Nanobody design against a DUF2789 domain

A glutamate on an acidic helix, flanked by aspartates and followed by a pair of isoleucines, marked the site on this target, a DUF2789 domain-containing protein from Oceanospirillaceae. All structures here were computed, and every gain, loss or tie in binding was likewise an estimate, never a measurement.

Target sequence: MLYYDTEMQQLFKQLGLNDDPDSIDDFIEQNKIYTHELHIADAPCWSKSQSDFLRESIYYDSKWSDSIDELDIILRN

Starting nanobody (VHH): QVQLVESGGGLVQAGGSLRLSCAASGFIVSKKAMAWYRQAPGKEREWVAAILRAGGSTKYADSVKGRFTISRDNAKNTVYLQMNSLKPEDTAVYYCYVRRGREYWGQGTQVTVSA

Modelled complex:
């Protein structure tokens, strides 16, 4: 079982998603990315506003970028 | 600026053990999720293990569960892969991996397990 820090939980809240550990686990299991070249912001699970937020946060190296990089790794495993 | 350097690979008999090291620079290993991947000849690169920022949060591919352990040493800015009970099918080049806006890979270290 994975444990998530406060910053990851805040990212899920910012995305408008349930941020408790079980909900994060469920989201990851339901939304695995199998296409190795697919950018995380282009995954089909996101709304346009979620996708735009992720893309901009990565591009500008925002305070969210560390948590998004972590989510990227766990979504592809 | 991000750099990953793997070491510790080699030739080992089946049932043996190796510990791989991934020395990182350009970022603090405790602040990023990190992973190990491997690639056997003629096969696609496959994920092996990941370690998250939260201490004790690790995940493993089914093929290595119970045999491999990922860990980190924050003082040395280094991530490890302890590989026990090695099998010939573990033969591969092992790569350390991190994301910082984009993916970064080490040069890889060869692990060869003889029958």
């Amino acid at each position: 079982m994975l444990y998530y820090d406060t910053e990851m939980q805040q990212l899920f809240k910012q995305l408008g998603l349930n941020d408790d550990p079980d909900s994060i686990d469920d989201f990851i299991e339901q939304n695995k990315i199998y296409t190795h070249e697919l950018h995380i912001a282009d995954a089909p699970c996101w709304s346009k506003s979620q996708s735009d937020f992720l893309r901009e946060s990565i591009y500008y190296d925002s305070k969210w970028s560390d948590s998004i990089d972590e989510l990227d790794i766990i979504l592809r495993n | 600026q991000v750099q990953l350097v793997e070491s510790g690979g080699g030739l080992v008999q089946a049932g043996g053990s190796l510990r791989l090291s991934c020395a990182a620079s350009g970022f603090i290993v405790s602040k990023k999720a990190m992973a190990w991947y491997r690639q056997a000849p003629g096969k696609e690169r496959e994920w092996v293990a990941a370690i998250l920022r939260a201490g004790g949060s690790t995940k493993y591919a089914d093929s290595v569960k119970g045999r491999f352990t990922i860990s980190r040493d924050n003082a040395k800015n280094t991530v490890y892969l302890q590989m026990n009970s090695l099998k010939p099918e573990d033969t591969a080049v092992y790569y350390c991996y991190v994301r910082r806006g984009r993916e970064y890979w080490g040069q890889g270290t060869q692990v060869t397990v003889s029958a």

Numbering ran sequentially along each chain, not by an antibody scheme. Mutations were all in the binder, and the residues they are said to touch are the target's. At the start, the binder's CDR2 covered the target's Glu70 and N-terminal loop, CDR1 paired with Asp66 and Asp69, CDR3 lay along Asp69, Asp72 and Ile73, and the framework met the terminal Asn77.

1. L52Y+T58M changed CDR2, where Leu52 packed against Leu2, Tyr4, Glu70 and Ile74, and Thr58 only grazed Leu2. The pair lowered predicted affinity. Tyr52 lost the Tyr4 contact and Met58 stayed peripheral, suggesting that the ring fitted this partly hydrophobic patch less well than leucine.

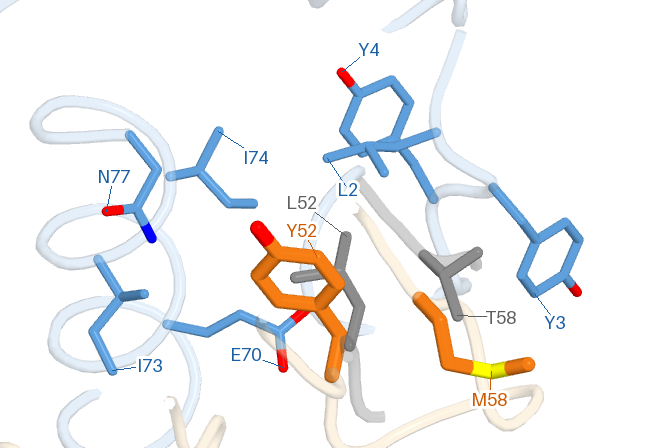
L52Y+T58M near target Leu2, Tyr4, Glu70 and Ile74, with old side chains gray, new ones orange and target residues blue. Throughout, dashed lines are the polar contacts of just the one model drawn; some don't hold up in repeat predictions, and the text doesn't count them.

2. R99N+G101H changed CDR3. Arg99 lay along Asp69, Asp72 and Ile73, forming a salt bridge with Asp72, and the Gly101 backbone hydrogen-bonded to Asp69. Predicted affinity decreased sharply. Asn99 reached only Asp72, while His101 met Ile58 and Asp61 instead of Asp69. The new contacts apparently could not replace the hold on the helix.

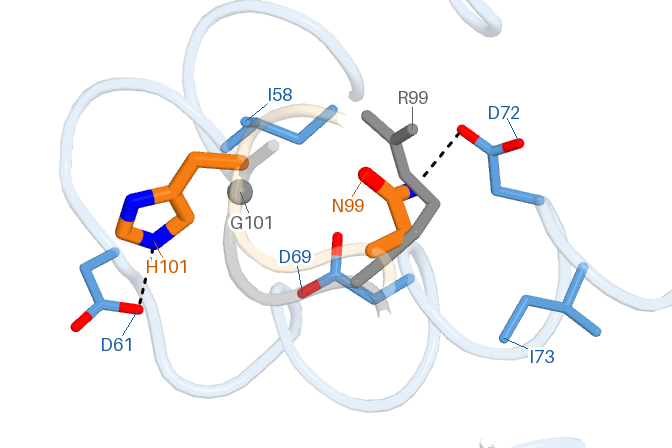
R99N+G101H beside target Ile58, Asp61, Asp69, Asp72 and Ile73.

3. S30G+G101E replaced CDR1's Ser30, which had no lasting contact, and Gly101, the backbone partner of Asp69. The computed call was far worse. Neither new residue held the target, and binder Arg99 left Ile73. As in round 2, the Asp69 bond disappeared, so the loop may have needed glycine there.

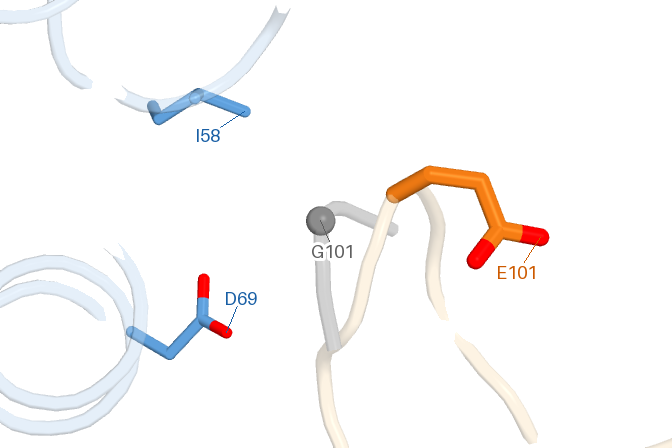
G101E near target Ile58 and Asp69.

4. A54Q+S57N altered CDR2, where Ala54 brushed Tyr3, Tyr4 and Asp5, and Ser57 packed against Tyr3 and hydrogen-bonded to its backbone. With these in place, predicted binding fell. Asn57 kept both interactions and Gln54 still brushed Asp5, so the contacts offered little explanation.

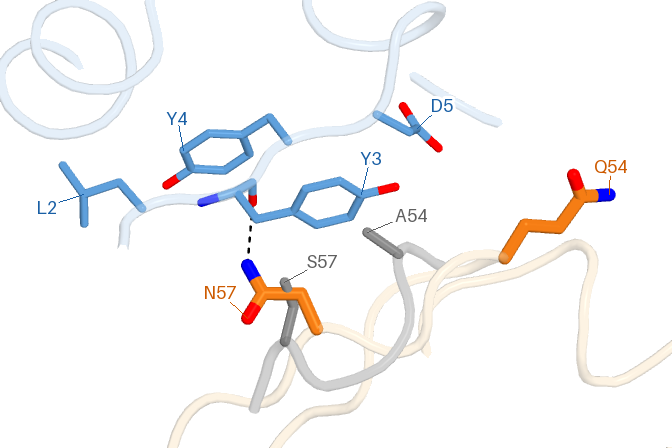
A54Q+S57N along target Leu2, Tyr3, Tyr4 and Asp5.

5. A33S+S57F replaced CDR1's Ala33, which rested on Glu70, and Ser57, the partner of Tyr3. The pair greatly weakened the modelled association, and no reliable pose emerged. Phenylalanine lacks serine's hydrogen-bonding hydroxyl, a possible cause, though either mutation could have been responsible.

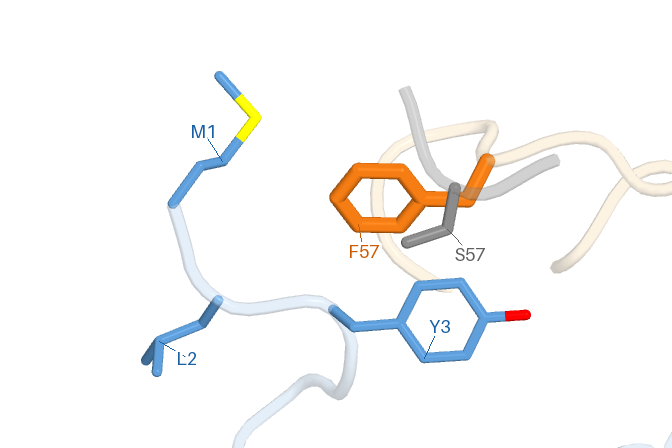
S57F beside target Met1, Leu2 and Tyr3.

6. R53K+R99I exchanged two arginines. In CDR2, Arg53 formed salt bridges with Asp5, Glu7 and Glu70 and a hydrogen bond with Ser67, while Arg99 paired with Asp72. The predicted effect was an improvement, and both mutations were carried forward. Lys53 kept the Asp5, Glu70 and Ser67 bonds and packed against Asp66; Ile99 retained the packing without the salt bridge. Binder Ser57 gained contact with Leu2 and a backbone-to-backbone bond with Tyr3, so CDR2 may have seated more closely.

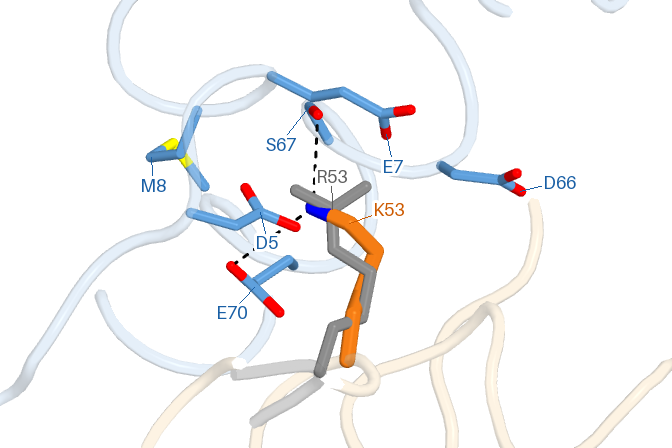
R53K among target Asp5, Glu7, Asp66, Ser67 and Glu70.

7. L52Y+V98P replaced Leu52, then against Leu2, Tyr4 and Glu70, and CDR3's Val98, at the edge of Ile73. Predicted affinity dropped steeply relative to the best design so far, with no dependable pose. Tyr52 had allowed a pose in round 1, so proline may have distorted the base of CDR3.

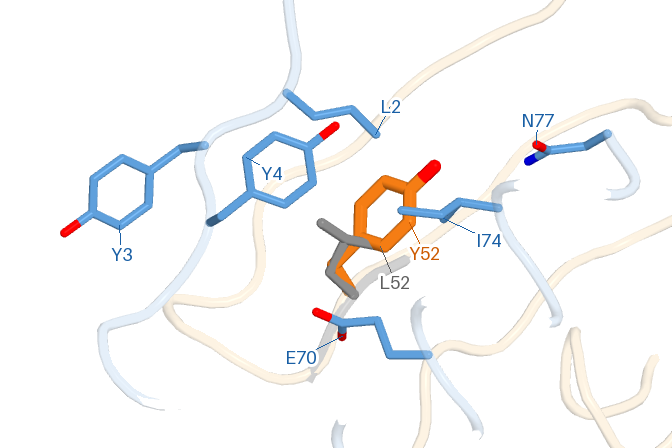
L52Y laid onto the earlier design's pose, near target Leu2, Tyr4, Glu70 and Ile74.

8. K53R+E103Q changed Lys53, paired with Asp5 and Glu70, and CDR3's Glu103, hydrogen-bonded to His36. This variant's predicted affinity decreased. Arg53 added a salt bridge to Glu7 and Gln103 bonded to the His36 backbone, but binder Ser57 lost the contacts gained in round 6. The bulkier arginine may have shifted CDR2.

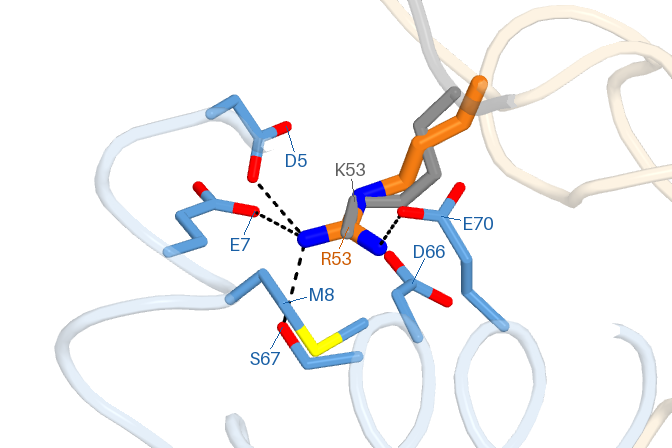
K53R near target Asp5, Glu7, Ser67 and Glu70.

9. R100Y+E103V replaced CDR3's Arg100, which skirted Asp61 and Asp69, and Glu103, the partner of His36. The computed call was much worse. Tyr100 found no stable contact, Val103 could not hydrogen-bond through its side chain, and CDR2 lost contacts with Leu2, Tyr4 and Ser67. The disturbance seemed to spread beyond CDR3.

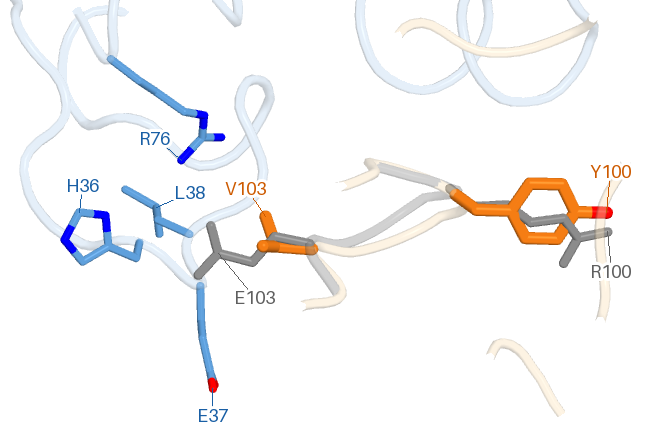
R100Y+E103V near target His36, Glu37, Leu38 and Arg76, with the old binder laid onto the new pose.

10. K53F+S57L changed Lys53, among the acids, and Ser57, against Leu2 and Tyr3. With these in place, predicted binding fell heavily and the pose became uncertain. Hydrophobic side chains could supply neither the salt bridges nor the hydroxyl bond, which probably left target polar groups unsatisfied.

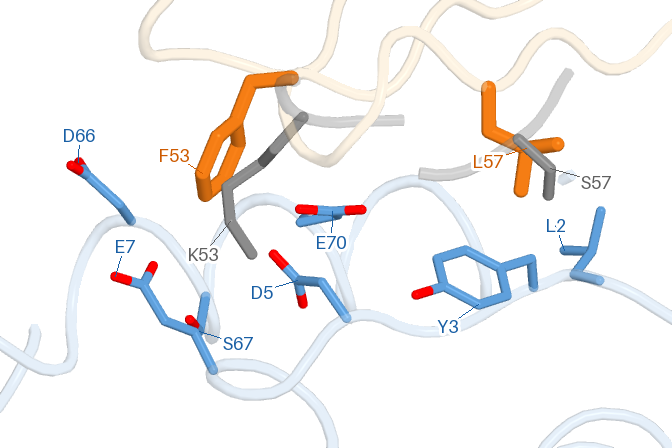
K53F+S57L near target Leu2, Tyr3, Asp5, Glu7 and Glu70.

11. A33L+E103Q replaced Ala33, tucked against Glu70 and Ile73, and Glu103, bonded to His36. The pair severely weakened the modelled association, leaving no trustworthy pose. Gln103 had permitted one in round 8, so leucine crowding the helix was the likelier cause.

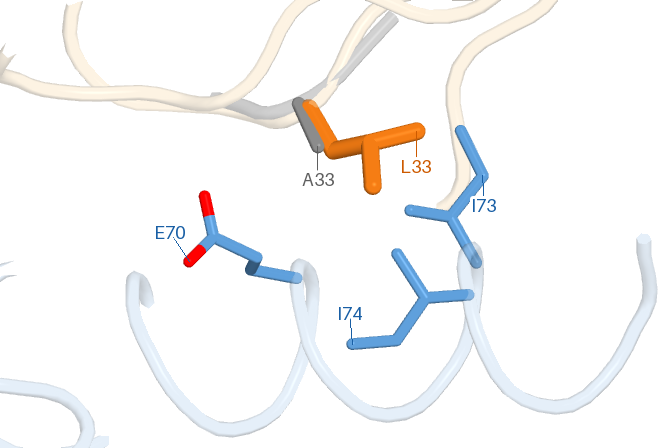
A33L laid onto the earlier design's pose, beside target Glu70, Ile73 and Ile74.

12. K53R+R100A changed Lys53, bridging Asp5 and Glu70, and Arg100, on the fringe of Asp61 and Asp69. The predicted effect on binding was a reduction. Arg53 kept the salt bridges and Ala100 hardly met Asp69, but binder Ser57 again lost its round 6 gains. A shifted CDR2 or the missing positive charge could have contributed.

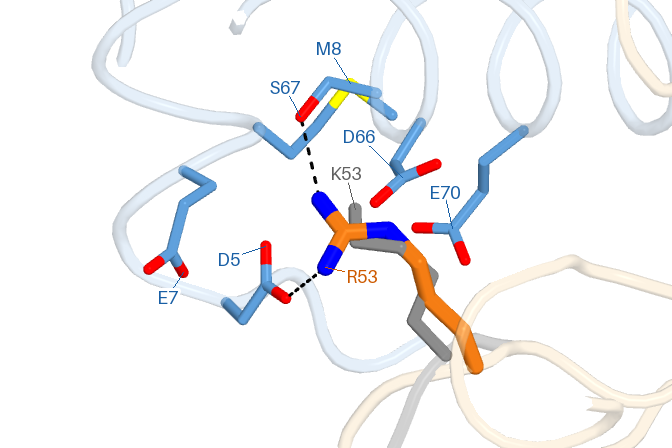
K53R facing target Asp5, Asp66, Ser67 and Glu70.

13. R100Y+K53H replaced the same two residues, the peripheral Arg100 and the salt-bridged Lys53. Together they lowered predicted affinity markedly. His53 offered Asp5 and Glu70 only hydrogen bonds, and Tyr100 scarcely reached Asp69. New packing by binder Ala54 and Trp105 apparently did not offset removing two positive charges from beside an acidic surface.

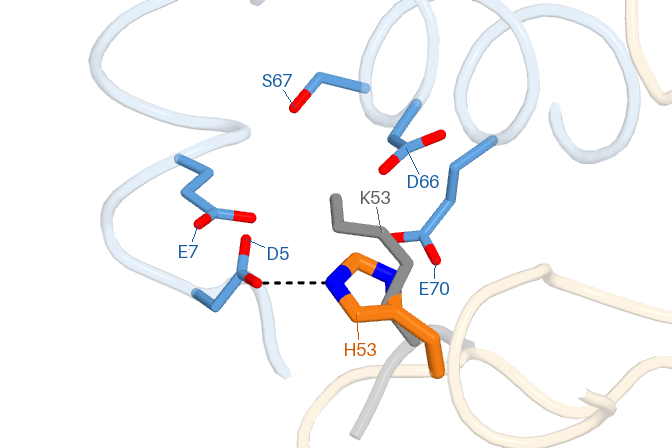
K53H near target Asp5, Glu7 and Glu70.

14. Y97H+R100K altered CDR3, where Tyr97 packed against Ile73 and Arg100 skirted Asp61 and Asp69. Predicted affinity increased, and this became the best design so far. His97 still packed against Ile73 and Lys100 stayed marginal. The positive charge was preserved, but the contacts did not explain the gain.

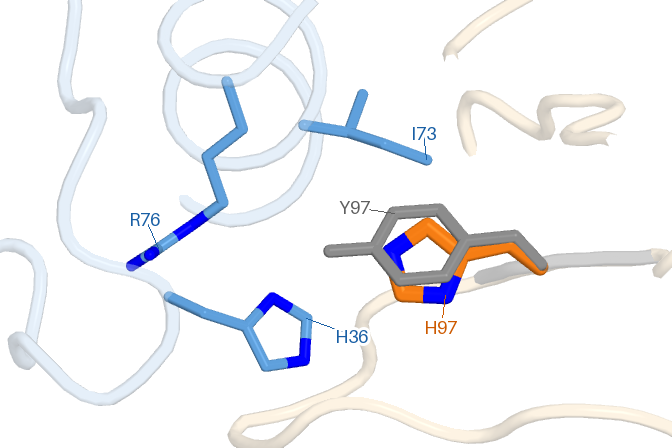
Y97H beside target His36, Ile73 and Arg76.

15. H97Y+I99R reverted His97, on Ile73, and Ile99, along Asp69, Asp72 and Ile73. The computed call was about the same, and neither was kept. Tyr97 held Ile73 and Arg99 regained the Asp72 salt bridge, while binder Ala35, Leu52 and Lys53 each lost some packing. These changes may have cancelled.

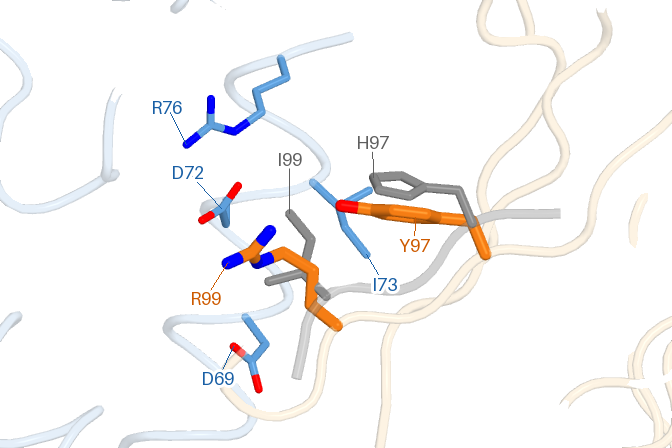
H97Y+I99R along target Asp69, Asp72, Ile73 and Arg76.

16. L52R+K53N replaced Leu52, against Leu2, Tyr4 and Glu70, and Lys53, paired with Asp5 and Glu70. With these in place, predicted binding fell a long way. Asn53 kept only a hydrogen bond to Glu70. Arg52 packed against Tyr4 and Ile74 and bonded to the Tyr3 backbone, which binder Ser57 released. Moving the charge one position along apparently could not replace the salt bridges.

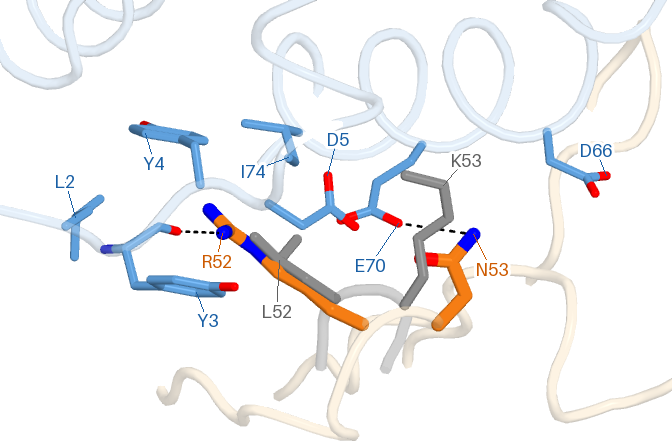
L52R+K53N among target Tyr3, Tyr4, Asp5, Glu70 and Ile74.

17. A50F+I99R changed CDR2's Ala50, which only just reached Asn77, and Ile99, lying along the helix. The pair strengthened the modelled association and was carried forward. Phe50 packed against Leu2, Ile73, Ile74 and Asn77, and binder Tyr37 gained a hydrogen bond to Asn77. Arg99 paired with Asp72, though close to the like-charged Arg76. The ring probably filled an empty hydrophobic space, but its share of the gain was not isolated.

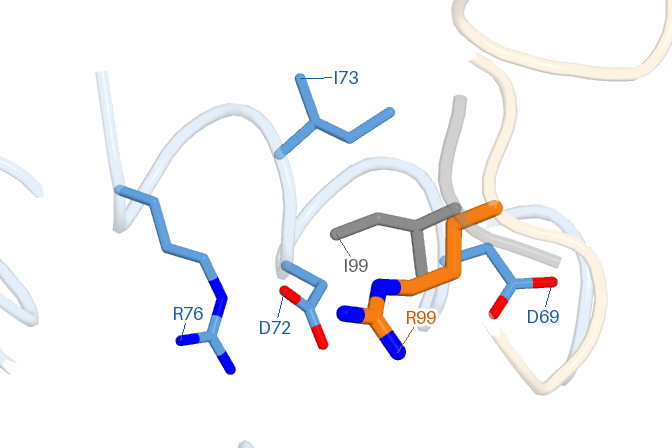
I99R beside target Asp69, Asp72, Ile73 and Arg76.

18. F50A+K53R replaced Phe50, against Leu2, Ile73, Ile74 and Asn77, and Lys53, now paired with Asp5 and Glu7. The predicted effect was a large reduction. Ala50 merely grazed Ile73 and Asn77, and an added Arg53 salt bridge to Glu70 did not compensate. This fitted an important role for the ring.

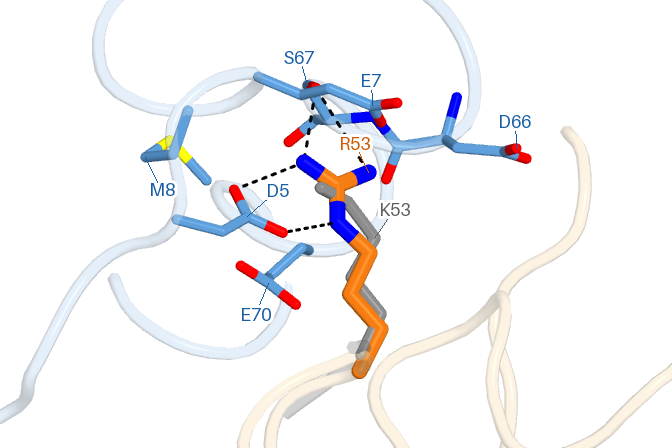
K53R among target Asp5, Glu7, Asp66 and Glu70.

19. K53R+T58W changed Lys53, bridging Asp5 and Glu7, and Thr58, at the margin of Leu2. The pair lowered predicted affinity. Arg53 traded Glu7 for Glu70 as a salt-bridge partner, Trp58 stayed marginal, and binder Lys32, Leu52 and Ala54 lost packing. Every return to arginine had fared worse, suggesting a poorer fit, although it was never tested alone.

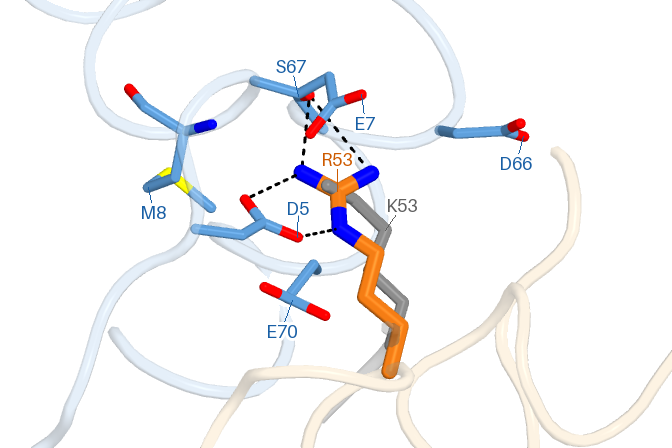
K53R near target Asp5, Glu7, Ser67 and Glu70.

The round 17 design was the best overall, with a confidently modelled interface and far better predicted binding than the start. Its net mutations were A50F+R53K+Y97H+R100K.

Final sequence: QVQLVESGGGLVQAGGSLRLSCAASGFIVSKKAMAWYRQAPGKEREWVAFILKAGGSTKYADSVKGRFTISRDNAKNTVYLQMNSLKPEDTAVYYCHVRKGREYWGQGTQVTVSA

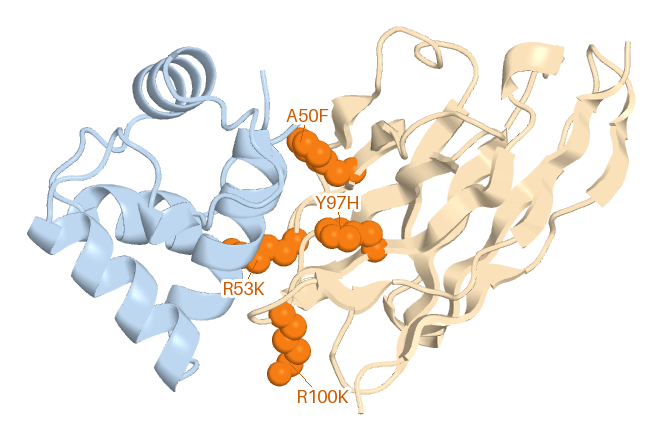
The final complex, with the target pale blue, the binder pale orange and side chains that differ from the start as orange spheres.

The predictions favored positive charge facing the target's acids: binder Lys53 among Asp5, Glu7 and Glu70, and binder Lys32 against Asp66 and Asp69. They also favored hydrophobic cover for target Leu2, Ile73 and Ile74, supplied by binder Phe50 and Leu52. Binder position 99 suited a side chain able to pack along the helix, either arginine or isoleucine, with His97 on target Ile73 and a basic residue at binder position 100.

The favored designs kept binder Ala33 and Gly101 small against the helix, Ser57 bonded to target Tyr3, and Glu103 bonded to target His36. Since mutations always came in pairs, individual preferences remained inferences. The predictions argued against an uncharged residue at binder position 53 and, less strongly, arginine there. They also disfavored tyrosine or arginine at 52, bulk at 33 or 101, proline at 98, and hydrophobic replacements at 57 or 103.